# Fitting a minibinder to a STAS/SEC14 domain-containing protein

A phenylalanine stands out from a largely nonpolar helix on our target, a STAS/SEC14 domain-containing protein from Micrococcaceae. Around it lie valines, a methionine and a tyrosine, with arginines at the margins. The binder has 80 residues and four helices.

Target sequence: MNYCQGGYKNSEDEDRMRSLDIADKGTMDLTDGFLRLRWRAGETIGPDEAHAALGAIDALGQGASLPMLIHVQGVNFSRAARRIFPSPSRVSRIALLGSSPVDYVIALFVLRMIPLPFPIRYFTSSQEAITWLRRDRE

Starting binder: NDKKEIFEILDKMNEPEGKITAKESIKFLKKELKKAKSKKAKEFAEIGIRLAKMYEDDEDDYSEKEIKKLLEKAEILLEN

Modelled complex:
């Protein structure tokens, strides 16, 4: 709530929200009411990177349960990283945004293979992903 | 087009919002393997079953090299 009413008047250009570095492999910001995690293409995400992302969710979300967009284009994930996911009190749903067929396979087989406590879905269109993130499911 | 069947499998797996388990994926993929018309879709379903079985077991990560090999095989099917 308070993020939407922020007092960021002096530099309300394109950098309205802060971007946090995630383990030197990606960035996270809170923009337009949802979290955006952007992993760099070619990176491999393991448990350390997943834990760093959880810390950034805490720092940016400040107790709110927010929808989240994760850019997964060209990113590999270790098996161990799948056990490290946010609680539903911190993230209400996750949209995975990829571009290649391999991104789709990784999203479905690496990132979704456990019962998750929130909705998670793969998209190739950011417009469709954002539309889905804005649905009121709760 | 050979890849079309593979994308249909993936799209069906994407339909359940965050509720599909490895065990449920294995059941689904075994059905898709039996229905598959193309050789590539059969190969993909077999790769998918192997991937899902490895994620069903969360004992340790001894399978990381095998997971990478399976993903590379899937990539070859999807690129060619």
């Amino acid at each position: 709530m308070n993020y939407c009413q922020g007092g960021y008047k002096n530099s309300e250009d394109e950098d309205r929200m802060r971007s946090l570095d995630i383990a030197d492999k990606g960035t996270m910001d809170l923009t337009d009411g949802f979290l955006r995690l952007r992993w760099r293409a070619g990176e491999t995400i393991g448990p350390d990177e997943a834990h760093a992302a959880l810390g950034a969710i805490d720092a940016l979300g400040q107790g709110a349960s927010l929808p989240m967009l994760i850019h997964v284009q060209g990113v590999n994930f270790s098996r161990a990283a799948r056990r490290i996911f946010p609680s539903p009190s911190r993230v209400s749903r996750i949209a995975l945004l990829g571009s290649s067929p391999v991104d789709y396979v990784i999203a479905l087989f690496v990132l979704r293979m456990i019962p998750l406590p929130f909705p998670i879905r793969y998209f190739t269109s950011s417009q469709e992903a954002i539309t889905w993130l804005r649905r009121d499911r709760e | 087009n050979d890849k079309k069947e593979i994308f249909e499998i993936l799209d069906k797996m994407n339909e359940p919002e965050g509720k599909i388990t490895a065990k449920e994926s294995i059941k689904f993929l075994k059905k898709e393997l039996k229905k598959a018309k193309s050789k590539k879709a059969k190969e993909f379903a077999e790769i998918g079953i192997r991937l899902a079985k490895m994620y069903e077991d969360d004992e340790d990560d001894y399978s990381e090299k095998e997971i990478k090999k399976l993903l590379e095989k899937a990539e070859i099917l999807l690129e060619n």

At the start, binder M13, L29, F44 and L51 surround that phenylalanine, target F109. Binder helix 1 lies against target Y104, while helices 3 and 4 reach target R79.

Every structure and binding verdict here comes from computation rather than measurement. A script picks the substitutions, and each design is compared with the parent sequence, meaning the best so far. Positions in headings and questions are the binder's.

## E to S at position 15, E to Q at position 75

Q: What does removing acids from the first loop and helix 4 do?

A: Predicted binding is much weaker. Binder position 15 stays peripheral and Q75 still rests on target V102, although binder L10 loses target V105. These modest shifts do not explain the drop.

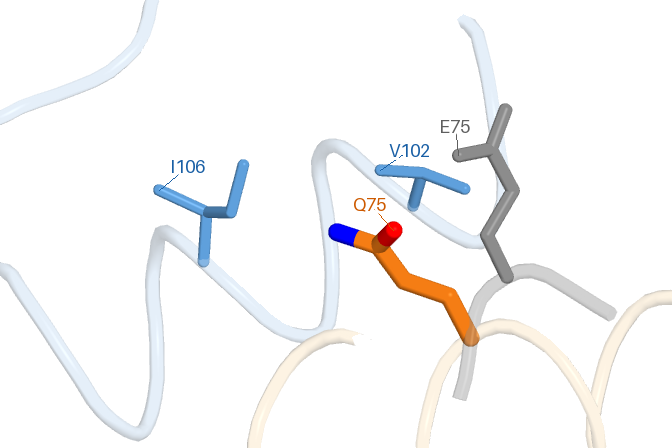
E to Q at position 75 beside target V102 and I106, with the old side chain gray, the new orange and the target blue. Each close-up shows one of several predicted models, with close polar atoms joined by dashes; a bond that most other predictions lack is treated as absent in the text.

## Y to M at position 55, I to F at position 67

Q: What if helix 3 loses a ring and helix 4 gains one?

A: This design ranks better and becomes the parent sequence. Binder M55 keeps the tyrosine's partners and adds target M113, while binder F67 keeps target R79 and adds V110. Fuller nonpolar packing is a plausible reason, though neither substitution is tested alone.

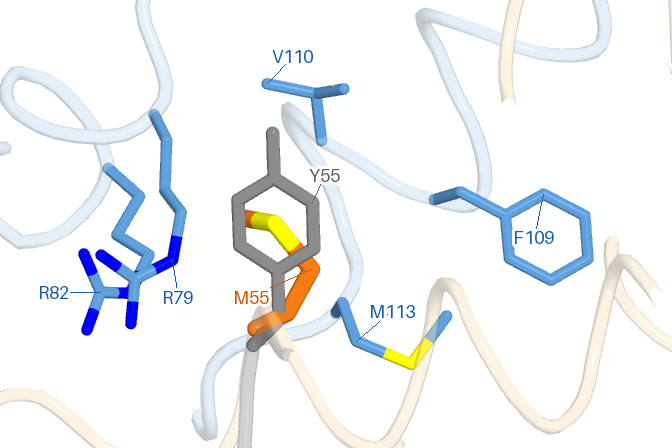
Y to M at position 55, among target R79, R82, F109, V110 and M113.

## N to R at position 14, E to V at position 75

Q: How do arginine in helix 1 and valine in helix 4 fare?

A: Predicted affinity falls sharply, and the binder cannot be placed reliably. The parent's N14 fits against target Y104 and L108 and hydrogen-bonds to the target's Y122 backbone. Arginine may be too long for that niche.

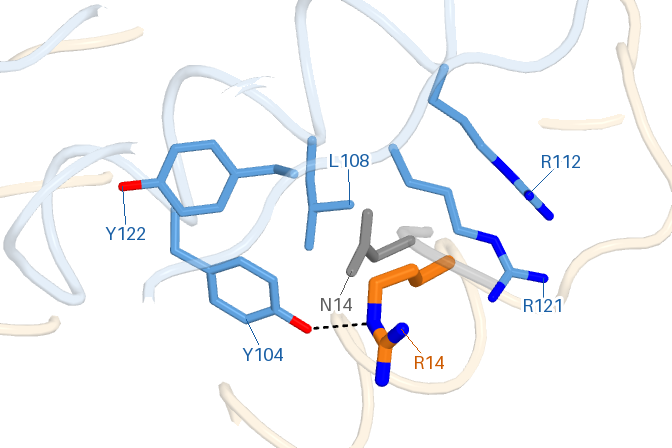
N to R at position 14, near target Y104, L108 and Y122.

## P to V at position 16, M to Y at position 55

Q: Does tyrosine suit helix 3 when the first loop loses its proline?

A: The pair is computed to be unfavorable. Binder V16 makes a backbone hydrogen bond to target R112, but binder Y55 gives up target R79 and V110 while gaining I114. The rigid ring may fit less well than methionine.

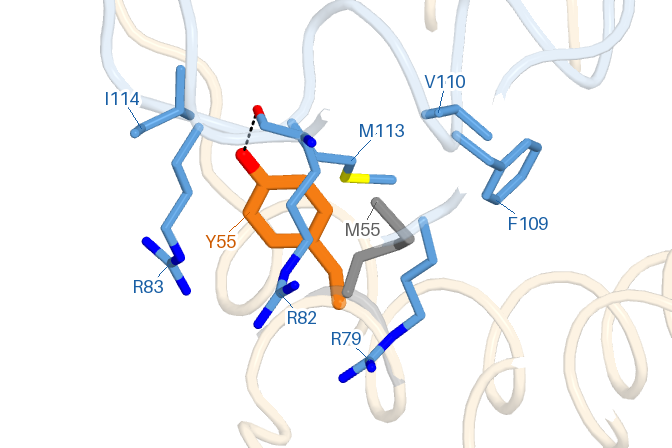
M to Y at position 55, near target R82, V110, M113 and I114.

## N to L at position 14, G to N at 18, M to Q at 54, D to S at 57

Q: What comes of altering helix 1, the first loop and helix 3 together?

A: The design ranks far worse, with no dependable placement. Leucine cannot supply the side-chain hydrogen bonds of binder N14. Binder M54 and D57, which hydrogen-bond to target R79, also change, so the cause is uncertain.

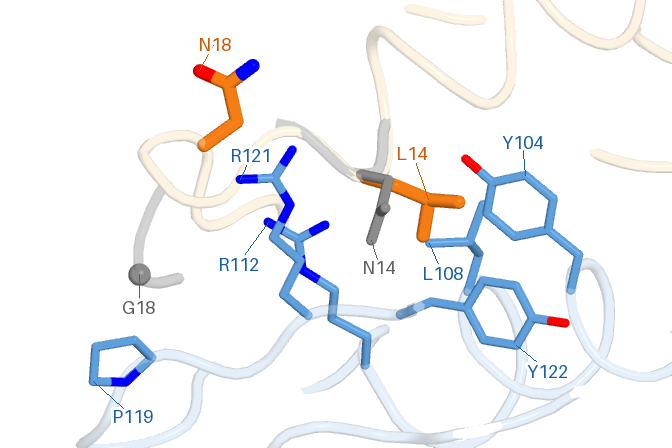
N to L at position 14 and G to N at 18, overlaid on the parent's pose near target Y104, R112 and Y122.

## D to E at position 11, D to F at position 57

Q: Can larger residues replace these aspartates in helices 1 and 3?

A: Predicted binding is weaker. Binder position 11 loses its hydrogen bond to target Y104, and position 57 its backbone bond to target R79. A new salt bridge from binder E64 to that arginine apparently cannot compensate.

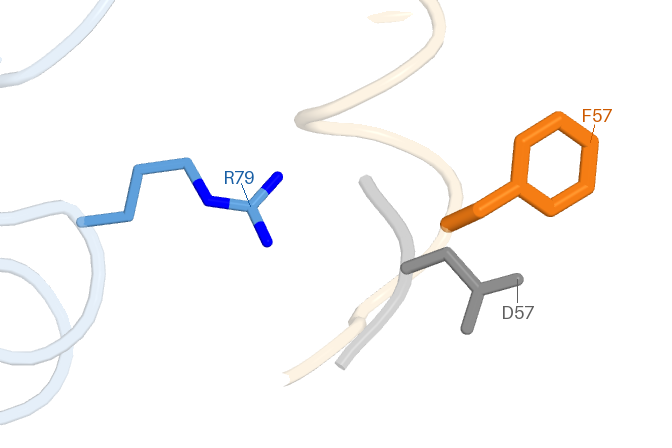
D to F at position 57, beside target R79.

## E to Q at position 15, G to V at 18, L to F at 29, E to I at 64

Q: Does a greasier, less acidic binder help?

A: It is predicted to bind far worse, and its placement is uncertain. Isoleucine cannot reproduce binder E64's hydrogen bonds to the backbone of target R79 and A80. In helix 2, binder F29 might also crowd target F109.

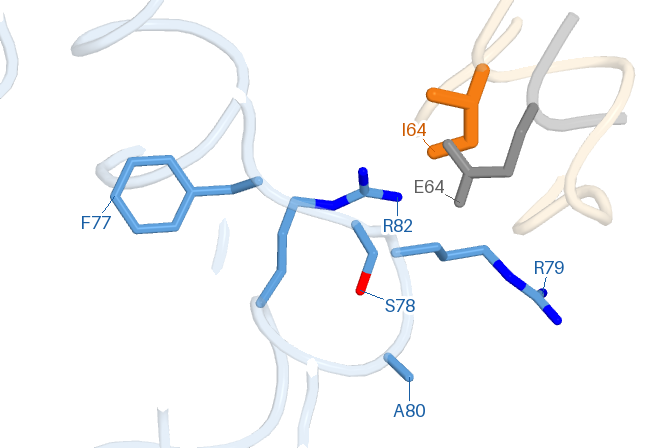
E to I at position 64, near target S78, R79 and A80.

## K to E at position 4, M to Y at position 55

Q: How does tyrosine fare alongside a charge reversal in helix 1?

A: Predicted affinity falls steeply. Binder position 4 has no lasting contact either way, while binder Y55 loses target R79, V110 and the backbone bond to R82. Both returns to tyrosine thus sacrifice packing on target V110, though the charge reversal may contribute here.

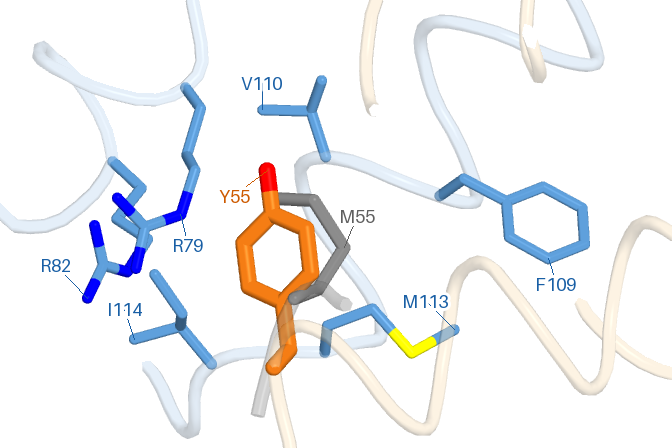
M to Y at position 55, beside target R79, R82, V110 and M113.

## F to L at position 7, G to S at position 18

Q: What follows from trimming a helix 1 side chain and adding a loop serine?

A: Predicted binding is essentially unchanged, so the parent sequence stays. Binder L7 keeps target P101 but loses Y104. Binder S18 gains a backbone hydrogen bond to target R112 as binder N14 loses its bonds there, so gains and losses may cancel.

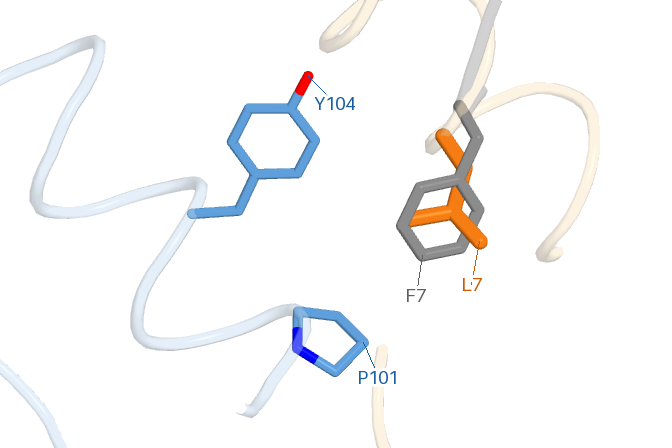
F to L at position 7, beside target P101 and Y104.

## L to Q at position 10, E to Q at 17, G to D at 18, I to V at 20

Q: What happens with a more polar helix 1 and a reworked first loop?

A: The combination is computed to be highly unfavorable, leaving no trustworthy complex. The parent's L10 lies against target Y104 and L108, whereas the loop positions make little contact. Polar glutamine probably suits that patch poorly, but its effect is not isolated.

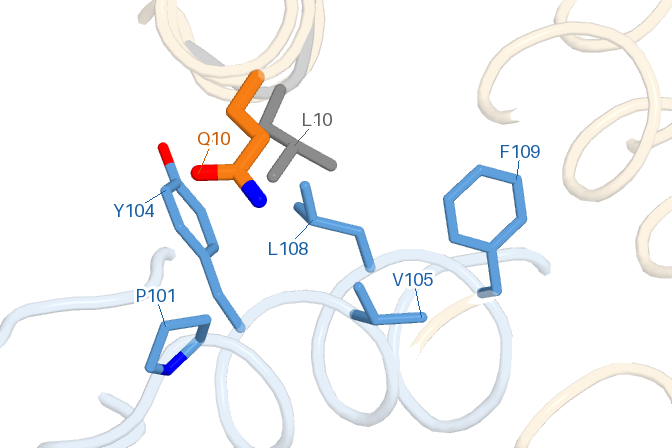
L to Q at position 10, overlaid on the parent's pose near target Y104 and L108.

## N to H at position 14, L to M at position 71

Q: Do histidine in helix 1 and methionine in helix 4 fit?

A: This design ranks far worse and has no reliable pose. The parent's L71 only grazes target V105, so suspicion falls on position 14. Histidine can hydrogen-bond, but perhaps not with asparagine's geometry.

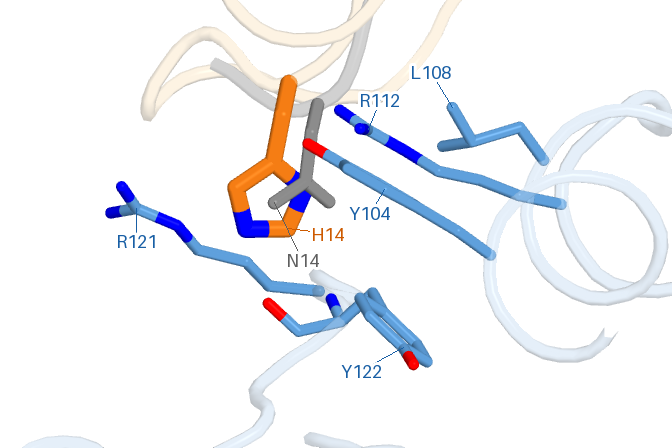
N to H at position 14, overlaid on the parent's pose near target Y104, R112 and Y122.

## N to L at position 14, E to Q at position 17

Q: How does leucine do with a neutral loop residue nearby?

A: Predicted binding is far weaker, with no convincing placement. The parent's E17 merely brushes target R112, which makes the loss of binder N14's side-chain hydrogen bonds the likelier cause.

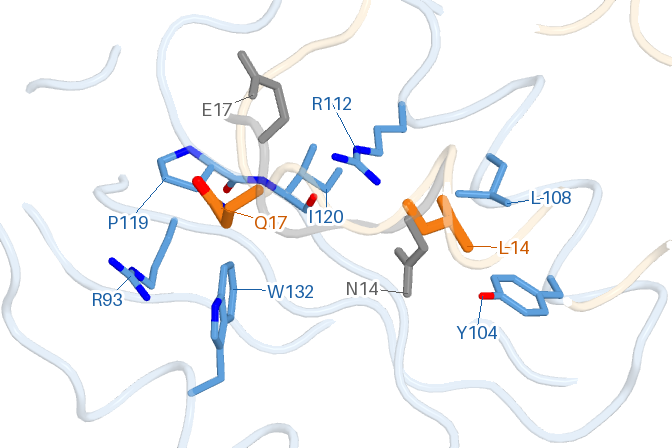
N to L at position 14 and E to Q at 17, overlaid on the parent's pose near target Y104, R112 and W132.

## E to Q at position 75, E to L at position 79

Q: What if the end of helix 4 sheds these charges?

A: Predicted affinity rises, making this the parent sequence. Binder Q75 still lies on target V102, now hydrogen-bonding to its backbone and reaching V105. Binder L79 also covers target V102, where glutamate had no stable contact. Neutral side chains plausibly suit these valines, though Q75 also appears in an earlier losing design and cannot take sole credit.

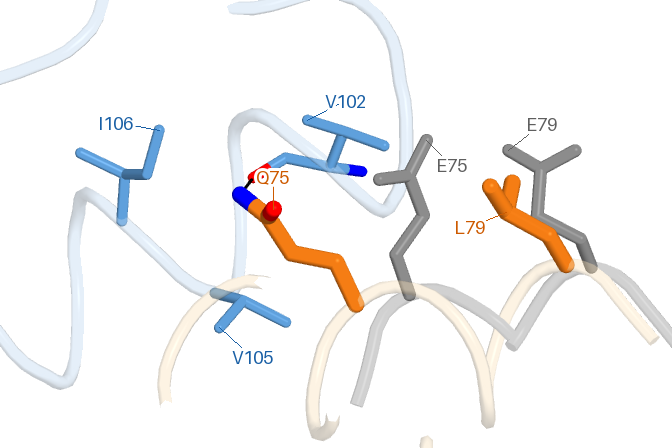
E to Q at position 75 and E to L at 79, beside target V102, V105 and I106.

## L to V at position 29, F to M at position 67

Q: Will smaller nonpolar residues serve in helices 2 and 4?

A: The design is predicted to bind much worse. Binder position 29 shifts from target F109 to M113, and position 67 loses its packing on target R79 and V110. Binder M55 also leaves target R82 and V110, suggesting an underfilled interface.

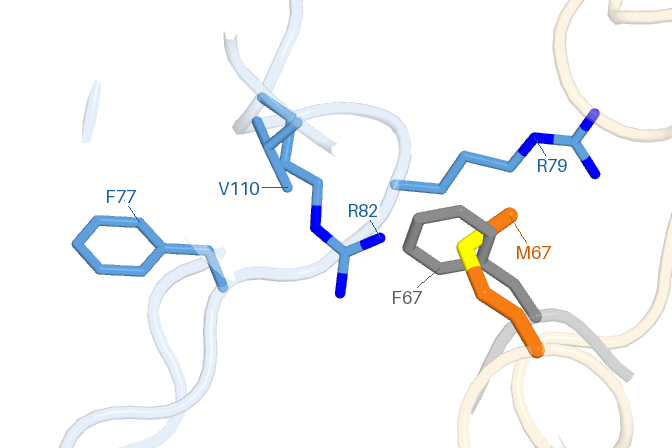
F to M at position 67, near target F77, R79, R82 and V110.

## F to Y at position 7, I to T at 20, T to N at 21, K to Q at 68

Q: What do new hydroxyls and amides bring to helix 1, the first loop and helix 4?

A: Predicted binding is stronger, and all four substitutions enter the parent sequence. Binder T20 hydrogen-bonds to the backbone of target R112, which isoleucine only skimmed, and binder Q68 adds a bond to target N76. Binder Y7 keeps target Y104 but loses P101, while binder N21 makes only glancing contact. Binder A22 also pairs its backbone with that of target M113. The added hydrogen bonds may jointly explain the gain.

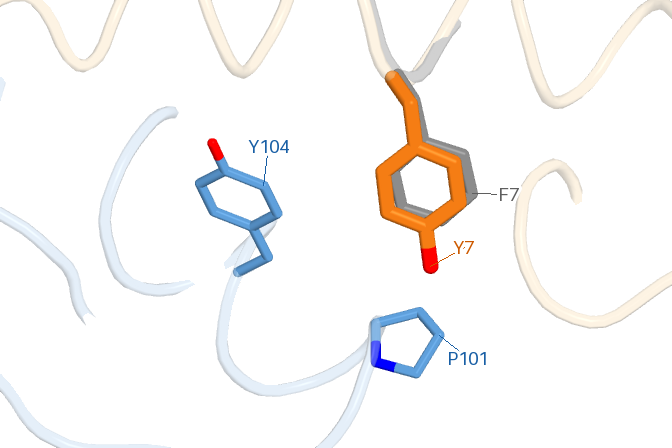
F to Y at position 7, beside target P101 and Y104.

## N to Q at position 14, N to S at 21, M to F at 55, Q to E at 75

Q: Are chemically related replacements across the interface interchangeable?

A: Predicted affinity falls a long way, and no clear pose emerges. Glutamine may overshoot binder N14's bond to the target's Y122 backbone. Binder position 55 also regains a ring and position 75 loses its amide, so several causes are possible.

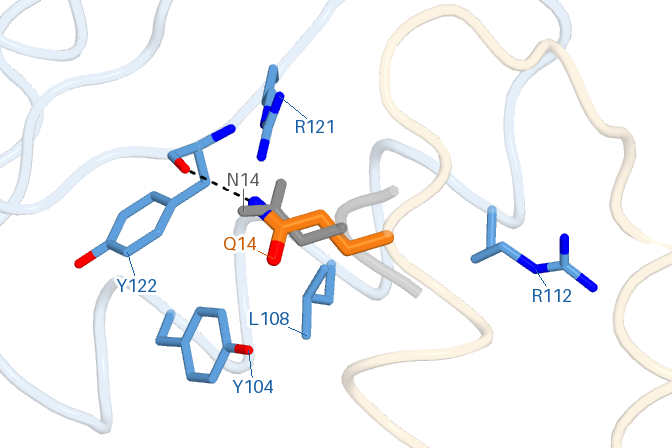
N to Q at position 14, near target Y104, R121 and Y122.

## E to K at position 17, L to F at position 79

Q: What about reversing a loop charge and adding a ring to helix 4?

A: The design ranks about level and is not carried forward. Binder F79 covers target P101 and V102 just as leucine does. Binder position 17 stays marginal, trading a light touch on target W132 for others on R112, F118 and P119.

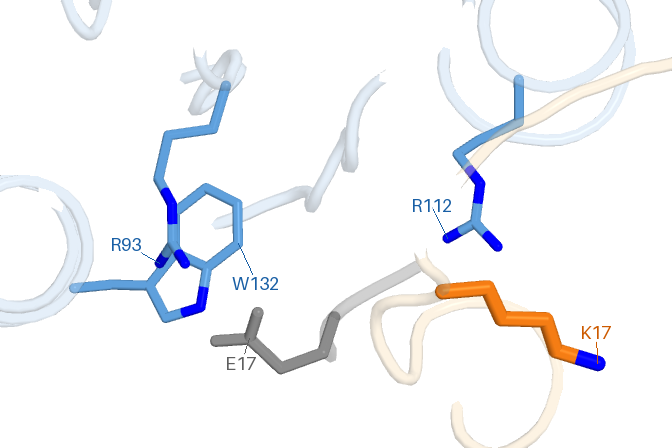
E to K at position 17, near target R93, R112 and W132.

## N to Q at position 14, F to Y at 44, L to H at 51, F to N at 67

Q: How does a longer amide combine with more polar helices 3 and 4?

A: The set is computed to be strongly unfavorable, with no credible placement. The parent's F44 and L51 enclose target F109, and its F67 covers target V110. Burying polar groups there is probably costly, on top of replacing binder N14.

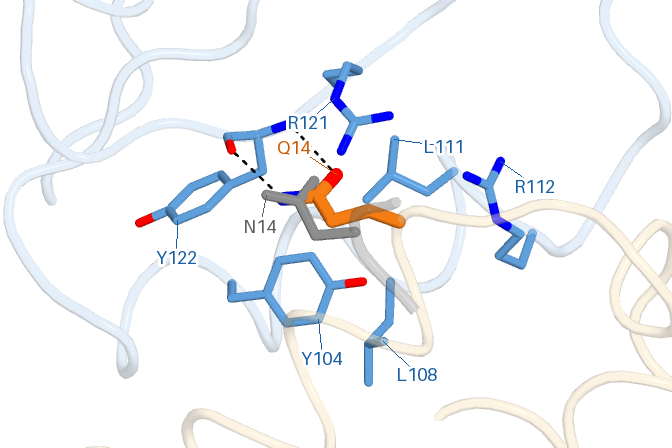
N to Q at position 14, beside target Y104, L108, R112 and Y122.

## The resulting binder

The best design ranks far better than the start. It carries F to Y at position 7, I to T at 20, T to N at 21, Y to M at 55, I to F at 67, K to Q at 68, E to Q at 75 and E to L at 79.

Final binder: NDKKEIYEILDKMNEPEGKTNAKESIKFLKKELKKAKSKKAKEFAEIGIRLAKMMEDDEDDYSEKEFQKLLEKAQILLLN

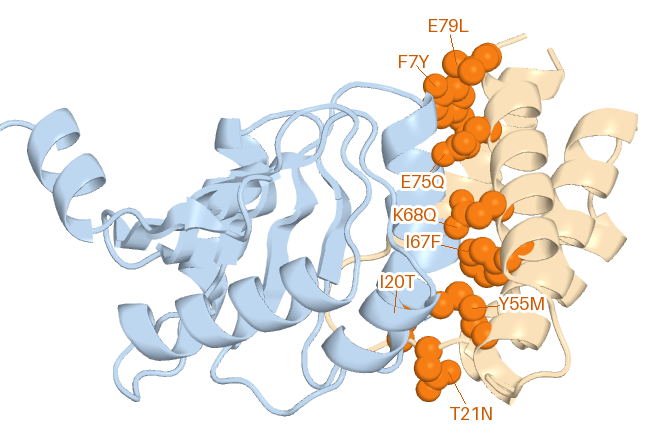
The whole final complex, with the target pale blue, the binder pale orange and side chains that differ from the start as orange spheres.

## What this target wants

The predictions favor a well-filled nonpolar center: binder L10 on target Y104 and L108, binder L29, F44 and L51 around target F109, and flexible M55 with aromatic F67 from the binder over target V110. Beside target V102, they favor neutral binder Q75 paired with leucine or phenylalanine at position 79.

Around that center, they favor hydrogen bonds from side chains of fitting length: binder N14 to the backbone of target Y122, binder T20 to that of target R112, binder D11 to target Y104, and binder Q68 to target N76. Acidic binder D58 and E64 complement the target's R79, R82 and R83.

Above all, the predictions argue against replacing binder N14. Every design that does so ranks far worse, although each carries other substitutions too. With the same caveat, they discourage smaller or more polar residues in the nonpolar center, and a ring at binder position 55 alongside F67.